# Nanobody variants against Pediococcus pentosaceus peptide deformylase

The starting design was a nanobody (VHH) that had no reliably predicted position on its target, peptide deformylase from Pediococcus pentosaceus. All structures and outcomes here were computed rather than measured, and real binding may differ.

Target sequence: MIKMNDITRDGNPVLRKRAEKLTFPLDPKYLKVADEMMEYLKNSQDPAIAEKYHLRAGVGLAAPQIGLSIQMASVLVPGPDNTIDLEETLVNPVIVSQSVQIAALEEGEGCLSVDKDVPGYVPRHDRITVRYQTLDGEEKTIKLRDYPAIVCQHEIDHLKGTLFYDHINKENPLDIEDNAILIG

Starting design: EVQLVESGGGVVQPGGSLRLSCAASGFTFSTNGSYWYRQAAGIERELIAAIDYYDTTSYVDSVKGRFTISRDNSENTMYLQMNSLRAEDTGLYYCATLRYYGLGNFLFYWGQGTLVTVSS

Predicted complex (target, then binder):
Amino acid sequence: MIKMNDITRDGNPVLRKRAEKLTFPLDPKYLKVADEMMEYLKNSQDPAIAEKYHLRAGVGLAAPQIGLSIQMASVLVPGPDNTIDLEETLVNPVIVSQSVQIAALEEGEGCLSVDKDVPGYVPRHDRITVRYQTLDGEEKTIKLRDYPAIVCQHEIDHLKGTLFYDHINKENPLDIEDNAILIG
Amino acid sequence: EVQLVESGGGVVQPGGSLRLSCAASGFTFSTNGSYWYRQAAGIERELIAAIDYYDTTSYVDSVKGRFTISRDNSENTMYLQMNSLRAEDTGLYYCATLRYYGLGNFLFYWGQGTLVTVSS
Repeated sequence: MIKMNDITRDGNPVLRKRAEKLTFPLDPKYLKVADEMMEYLKNSQDPAIAEKYHLRAGVGLAAPQIGLSIQMASVLVPGPDNTIDLEETLVNPVIVSQSVQIAALEEGEGCLSVDKDVPGYVPRHDRITVRYQTLDGEEKTIKLRDYPAIVCQHEIDHLKGTLFYDHINKENPLDIEDNAILIG
Repeated sequence: EVQLVESGGGVVQPGGSLRLSCAASGFTFSTNGSYWYRQAAGIERELIAAIDYYDTTSYVDSVKGRFTISRDNSENTMYLQMNSLRAEDTGLYYCATLRYYGLGNFLFYWGQGTLVTVSS
């Protein structure tokens, strides 16, 4: 079971590396890692379990955040009232197209690997198309928009060694395109 | 504070029409996914219509073709146009929105509901 002490914190070089592409068939240890990453997200979103183990709620987790420099990220995005908008583990993901339309979370972004609040808008593409492989090596393409698109861009950035605050305007953190969609 | 207020409910004959409104304050409909739910007596609330940031709409099969969700961003108001009403459409209608507070936090907000009665 992944716990907060297993989460790699900002300052650790693994978060700044470009993660390694995985080849198939996957080593069985990575199938176990994928299961544990998704388990963390599910546990973090269950109020009883999250309180018991002091887990920060999360909608995404990238392998570098548990100390593994590999191109694997899990996402678990809840939808309207008791639904799941997106549940996926992405291997070797690539954003193959993206909208001109910009979006950002109104409240900014945070990260399990960054303990302090870093205020400011994080500009993202409102829509993306992601090509990735499943754990079995099947290639898939998904089109995402709104909150799930922001989540996936955040997690794919981790695989490139990018943290969310790298995108914030350092001189004026609330500076963003006039037509940006602020998602709250 | 986020507030949603429904209006436009009432008594109508089968085959009739009503237009429900949901006025919002404390947030902007153009930045949130937004929903209509209904609750008949003795039944759990049911999602019946949704609209996203791009005005892409979806409906449960029982209302598809009869109900239309829309919004007017200049009035910060969401609508549900209900046509060809049936007795089984009787219930309390709620508007709702899901707000995101960064990555990992979200809250679901409801209005108080507006009653629709379809009776002969």

Numbering is sequential along each chain, not by an antibody scheme. Target residues are labelled as such; all others belong to the binder.

## 1. G104Y

The first design replaced G104 in CDR3, whose contacts were unknown, with tyrosine. Predicted affinity decreased relative to the start, which remained the current lead. Neither version settled into a pose that could explain the difference.

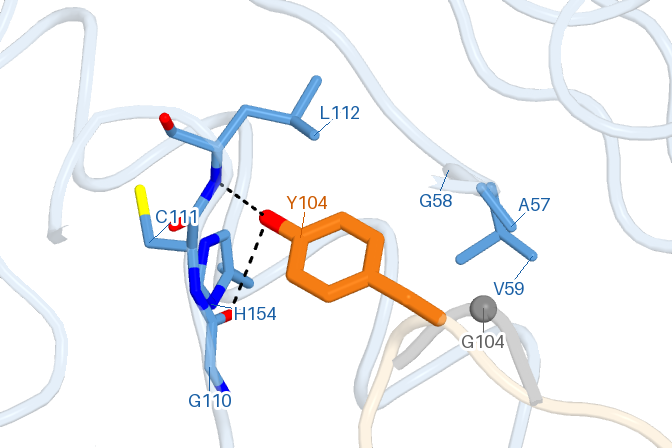
G104Y is shown with the old residue gray, the new one orange and target residues, including V59, C111 and H154, blue. These views use one predicted model apiece and draw its polar contacts as dashes; the text goes by what most predictions agree on, which may be fewer bonds.

## 2. T56D and L103P

T56 in CDR2 became aspartate and L103 in CDR3 became proline; neither had assignable partners beforehand. The pair was predicted to impair binding. Placement stayed uncertain, and the effects of the two mutations could not be separated.

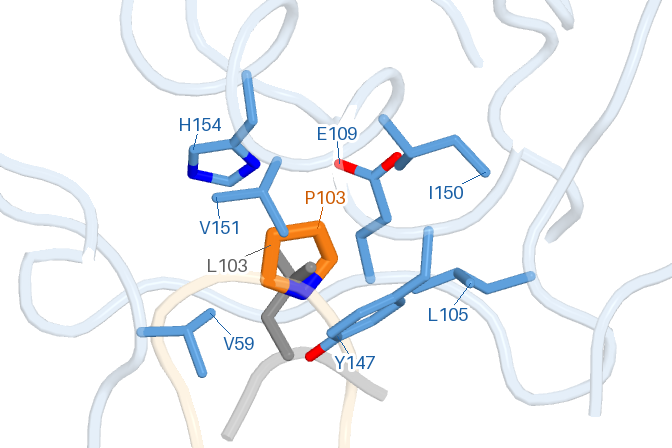
L103P is shown with target V59, Y147, V151 and H154.

## 3. G104S

Serine replaced G104, again in the unplaced starting design. This lowered predicted affinity, with no dependable structure to suggest why.

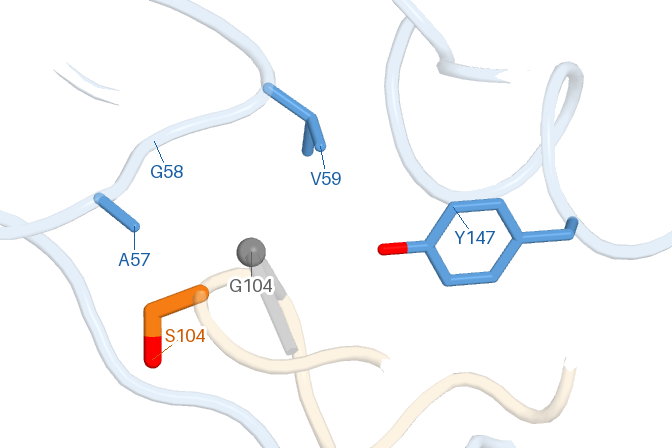
G104S is shown with target A57, G58, V59 and Y147.

## 4. Y54E and L103Y

This design combined Y54E in CDR2 with L103Y, at positions without established contacts. Predicted affinity fell below that of the current lead. The binder still lacked a clear orientation, and neither mutation could be singled out.

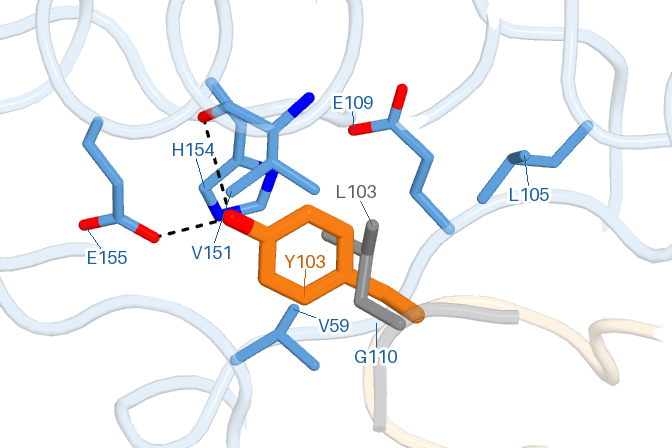
L103Y is shown with target V59, E109, V151 and H154.

## 5. F108Y

F108 in CDR3, whose partners were likewise undefined, gained a hydroxyl group. The mutation was predicted to impair binding, so the start remained the current lead. The complex was too uncertain to interpret.

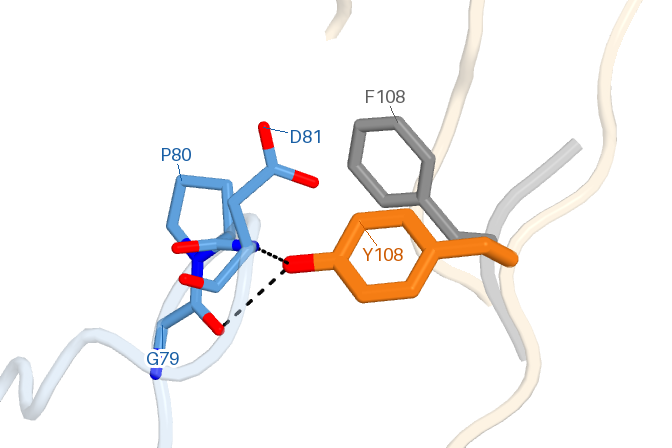
F108Y is shown with target G79, P80 and D81.

## 6. Y53S and N105R

Y53 in CDR2 became serine and N105 in CDR3 became arginine; neither had known contacts. Predicted affinity increased greatly, and this design became the current lead.

The binder now took a defined pose. S53 hydrogen-bonded to target D146, while R105 found no consistent partner. A small hydroxyl side chain may have fitted beside the aspartate where tyrosine could not, but the gain belonged to the pair.

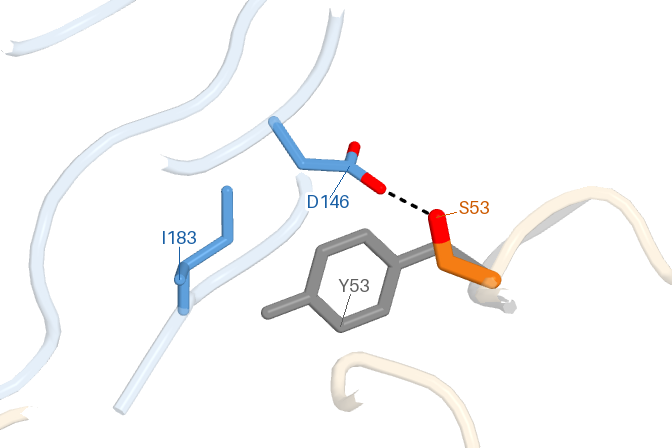
Y53S is shown with target D146 and I183.

## 7. Y100L and L103H

Y100L and L103H altered CDR3 together. Y100 had rested against target V77, P78 and Y147, with hydrogen bonds to the backbone of target P78 and G184. L103 had formed a main-chain hydrogen bond with target V59 and nestled among target V59, L105, E109, Y147, V151 and H154.

The mutations were predicted to impair binding severely and were dropped. The defined pose disappeared. Losing an aromatic ring, putting a polar histidine in a largely hydrophobic pocket, or both could have been responsible.

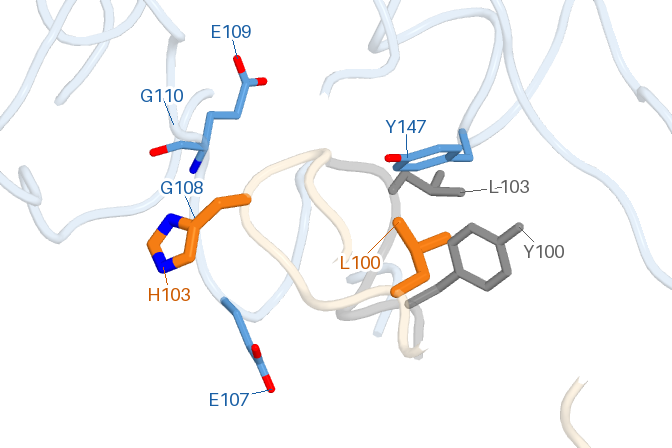
Y100L and L103H are shown with target E107, E109 and Y147, the old binder overlaid on the new pose.

## 8. N32S

N32 in CDR1, which had hydrogen-bonded to the backbone of target G184, was shortened to serine. Predicted affinity increased, and N32S was carried forward.

S32 only grazed target G184, the end of the chain, whose backbone now bonded to that of T31 instead of Y100. W110 also gained contact with target D81, while Y54 left target R127. The smaller side chain may have let CDR1 lie closer to the target's terminus.

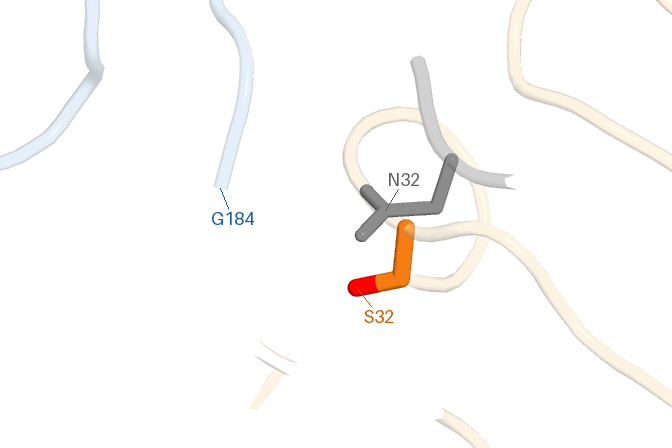
N32S is shown with target G184.

## 9. T56D

Aspartate replaced T56, which had only brushed target R145. Predicted affinity was essentially unchanged, and the current lead kept threonine.

D56 formed a salt bridge with target R145 and Y54 regained target R127, but L103 lost its backbone bond to target V59. These changes may have cancelled out, or the salt bridge may have barely repaid the cost of shedding water.

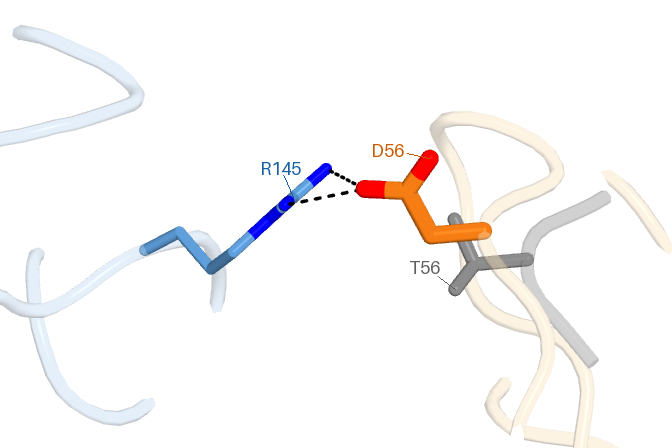
T56D is shown with target R145.

## 10. F106W

F106 in CDR3, which had leaned on target Q45 and P78, became tryptophan. A large decrease in predicted affinity followed, and the mutation was set aside. The binder could no longer be placed reliably, perhaps because the larger ring system did not fit.

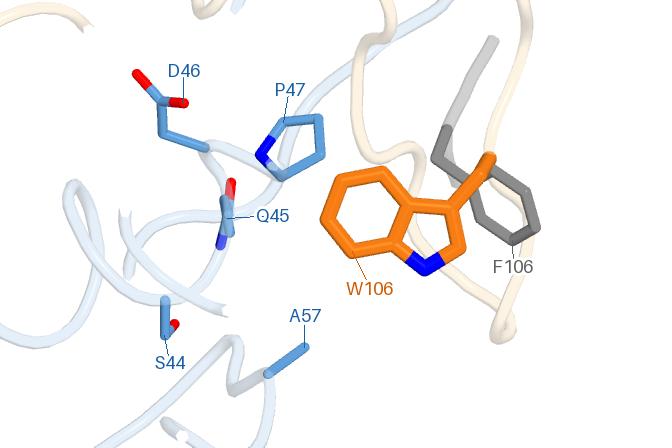
F106W is shown with target Q45, P47 and A57, the old binder overlaid on the new pose.

## 11. R99K and F106Y

This design paired R99K with F106Y in CDR3. R99 had formed a salt bridge with target E106 and touched target G184, while F106 had contacted target Q45 and P78. Together the mutations were predicted to impair binding strongly, and neither was kept.

K99 preserved arginine's contacts, but Y106 retained only target P78. Nearby, L98, Y100 and F108 lost their packing against target P80, P78 and D81, respectively. CDR3 seemed to loosen along this strand, although either mutation could have caused that.

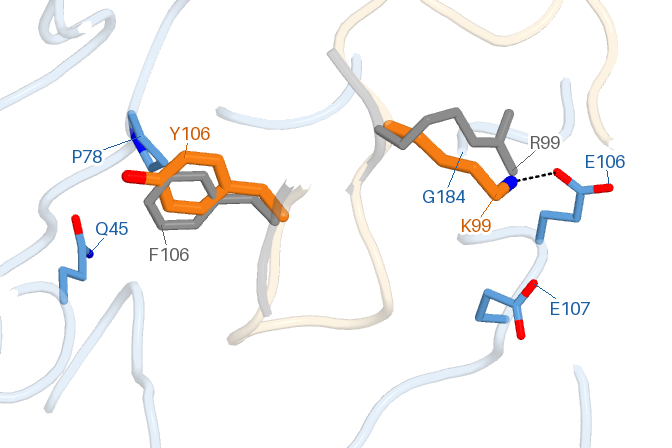
R99K and F106Y are shown with target Q45, P78, E106 and G184.

## 12. G104S and F106P

G104S came together with F106P. G104 had lightly touched target A57, G58, V59 and Y147, and F106 had sat against target Q45 and P78. The combination was predicted to improve binding and became the current lead.

S104 remained peripheral, while P106 packed against target V59, P78 and Y147. R105 reached target Q45, Y100 traded target P78 for target I183, and L98 left target P80. Proline restricts the backbone and may have steadied a suitable loop shape. G104S alone had lowered predicted affinity in design 3, but that background differed, so its share here was unresolved.

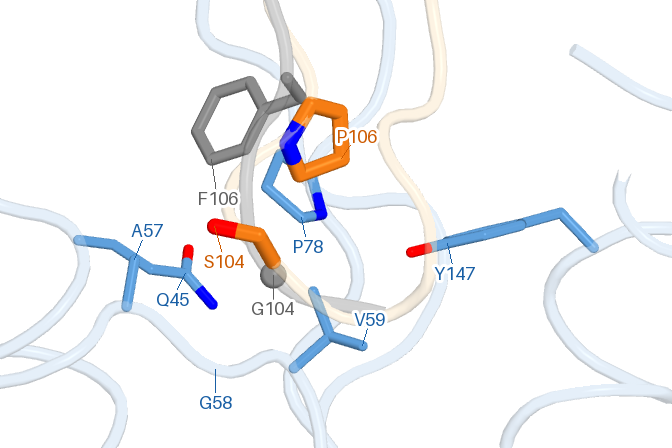
G104S and F106P are shown with target Q45, V59, P78 and Y147.

## 13. G33N

G33 in CDR1, which had no persistent target contact, became asparagine. Predicted affinity rose, and the mutation joined the current lead.

N33 made only glancing contact with target D146. L103 shifted from target L105 to target E109, and D52 lost its salt bridge with target R145. These contacts did not clearly explain the gain.

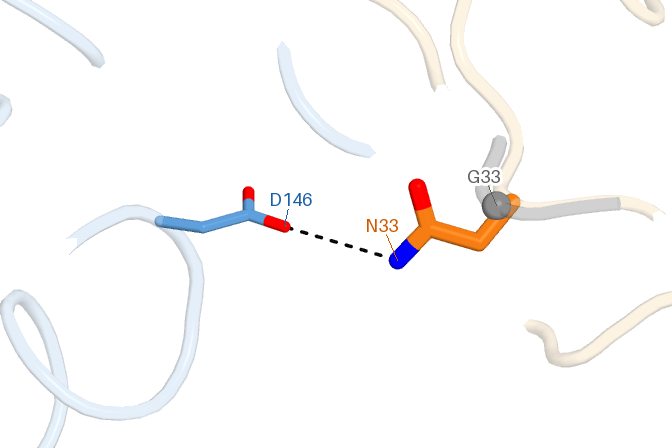
G33N is shown with target D146.

## 14. F108H

Histidine replaced F108, whose ring had lain against target P80 and D81. Predicted affinity decreased sharply, so phenylalanine stayed.

H108 kept only target P80. L98 gained contact with that proline, and R99 and Y101 with target E107, but L103 lost its packing against target V59, E109 and V151. The smaller, more polar ring may have let CDR3 shift and partly unseated the leucine.

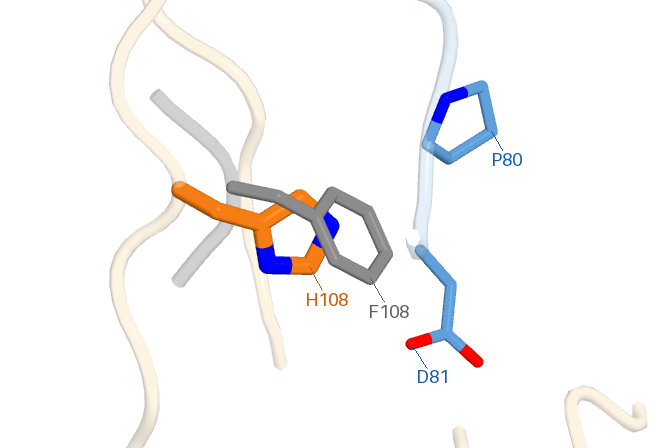
F108H is shown with target P80 and D81.

## 15. L103Y

L103 became tyrosine, this time alone. The leucine had sat among target V59, E109, V151 and H154, bonded backbone to backbone with target V59. The mutation was predicted to impair binding greatly and was not retained.

Y103 kept those neighbours, added target G110 and hydrogen-bonded to the backbone of target I150 and V151. Contacts also formed elsewhere, including salt bridges to target D81 and R145. However, the backbone bond to target V59 vanished, as did G102's bond to target Y147 and P106's packing against target V59. The longer side chain probably displaced the loop's backbone, a cost the added contacts did not repay.

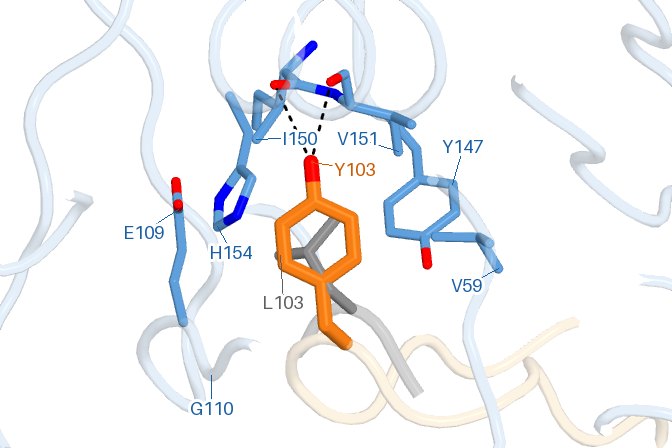
L103Y is shown with target V59, Y147, I150, V151 and H154.

## 16. Y35I

Y35 in CDR1, which had rested on target P80, became isoleucine. Predicted affinity decreased, leaving the current lead in place.

I35 still touched target P80, now joined by L98, and R99 gained a salt bridge with target E107, but P106 lost target V59. A flat aromatic ring may cover proline better than a branched side chain does.

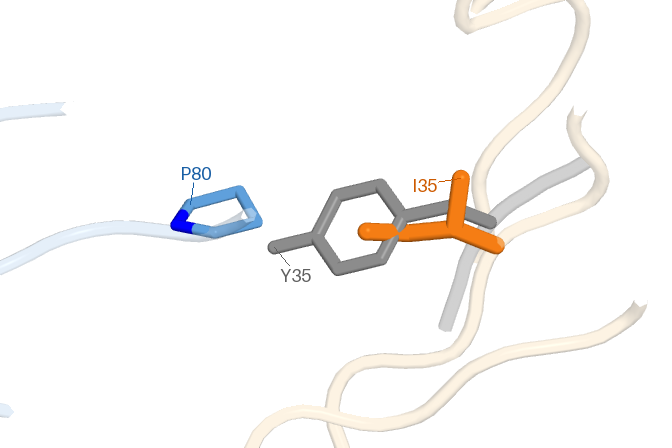
Y35I is shown with target P80.

## The final design and what the target favors

Design 13 ranked highest, carrying N32S, G33N, Y53S, G104S, N105R and F106P. Its interface was modelled with confidence, and its predicted affinity was far above that of the start.

Final design: EVQLVESGGGVVQPGGSLRLSCAASGFTFSTSNSYWYRQAAGIERELIAAIDSYDTTSYVDSVKGRFTISRDNSENTMYLQMNSLRAEDTGLYYCATLRYYGLSRPLFYWGQGTLVTVSS

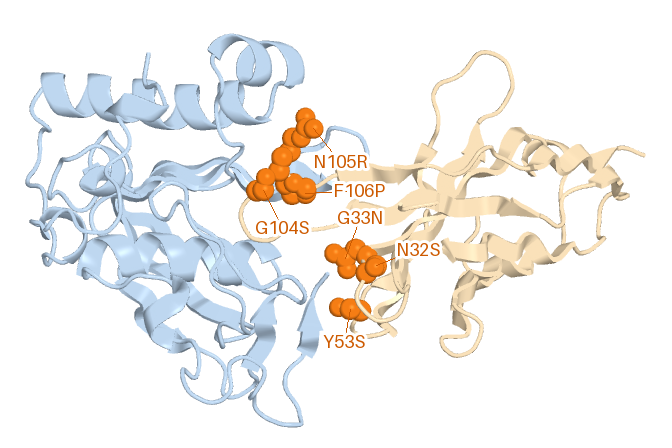
The whole final complex is shown with the target pale blue, the binder pale orange and side chains that differ from the start as orange spheres.

The predictions favored an interface carried mainly by CDR3. Leucine at 103 suited the pocket around target V59, V151 and H154, with the loop's backbone bonded to target V59 and Y147. Compact P106, introduced with S104, packed alongside. Aromatic Y35 and F108 covered target P80, while framework Y37 and W110 met target D81. R99 paired with target E106, Y100 lay against target Y147 and I183, and Y54 bonded to target D126, though none of these three was varied alone.

Around that core, the predictions favored small polar residues: serine at 32, beside T31's bond to target G184; asparagine at 33; and serine at 53, tested only with R105. They disfavored tyrosine at 103, tryptophan at 106, histidine at 108 and isoleucine at 35. Extra salt bridges brought no predicted benefit in designs where CDR3 lost part of its hold on target V59.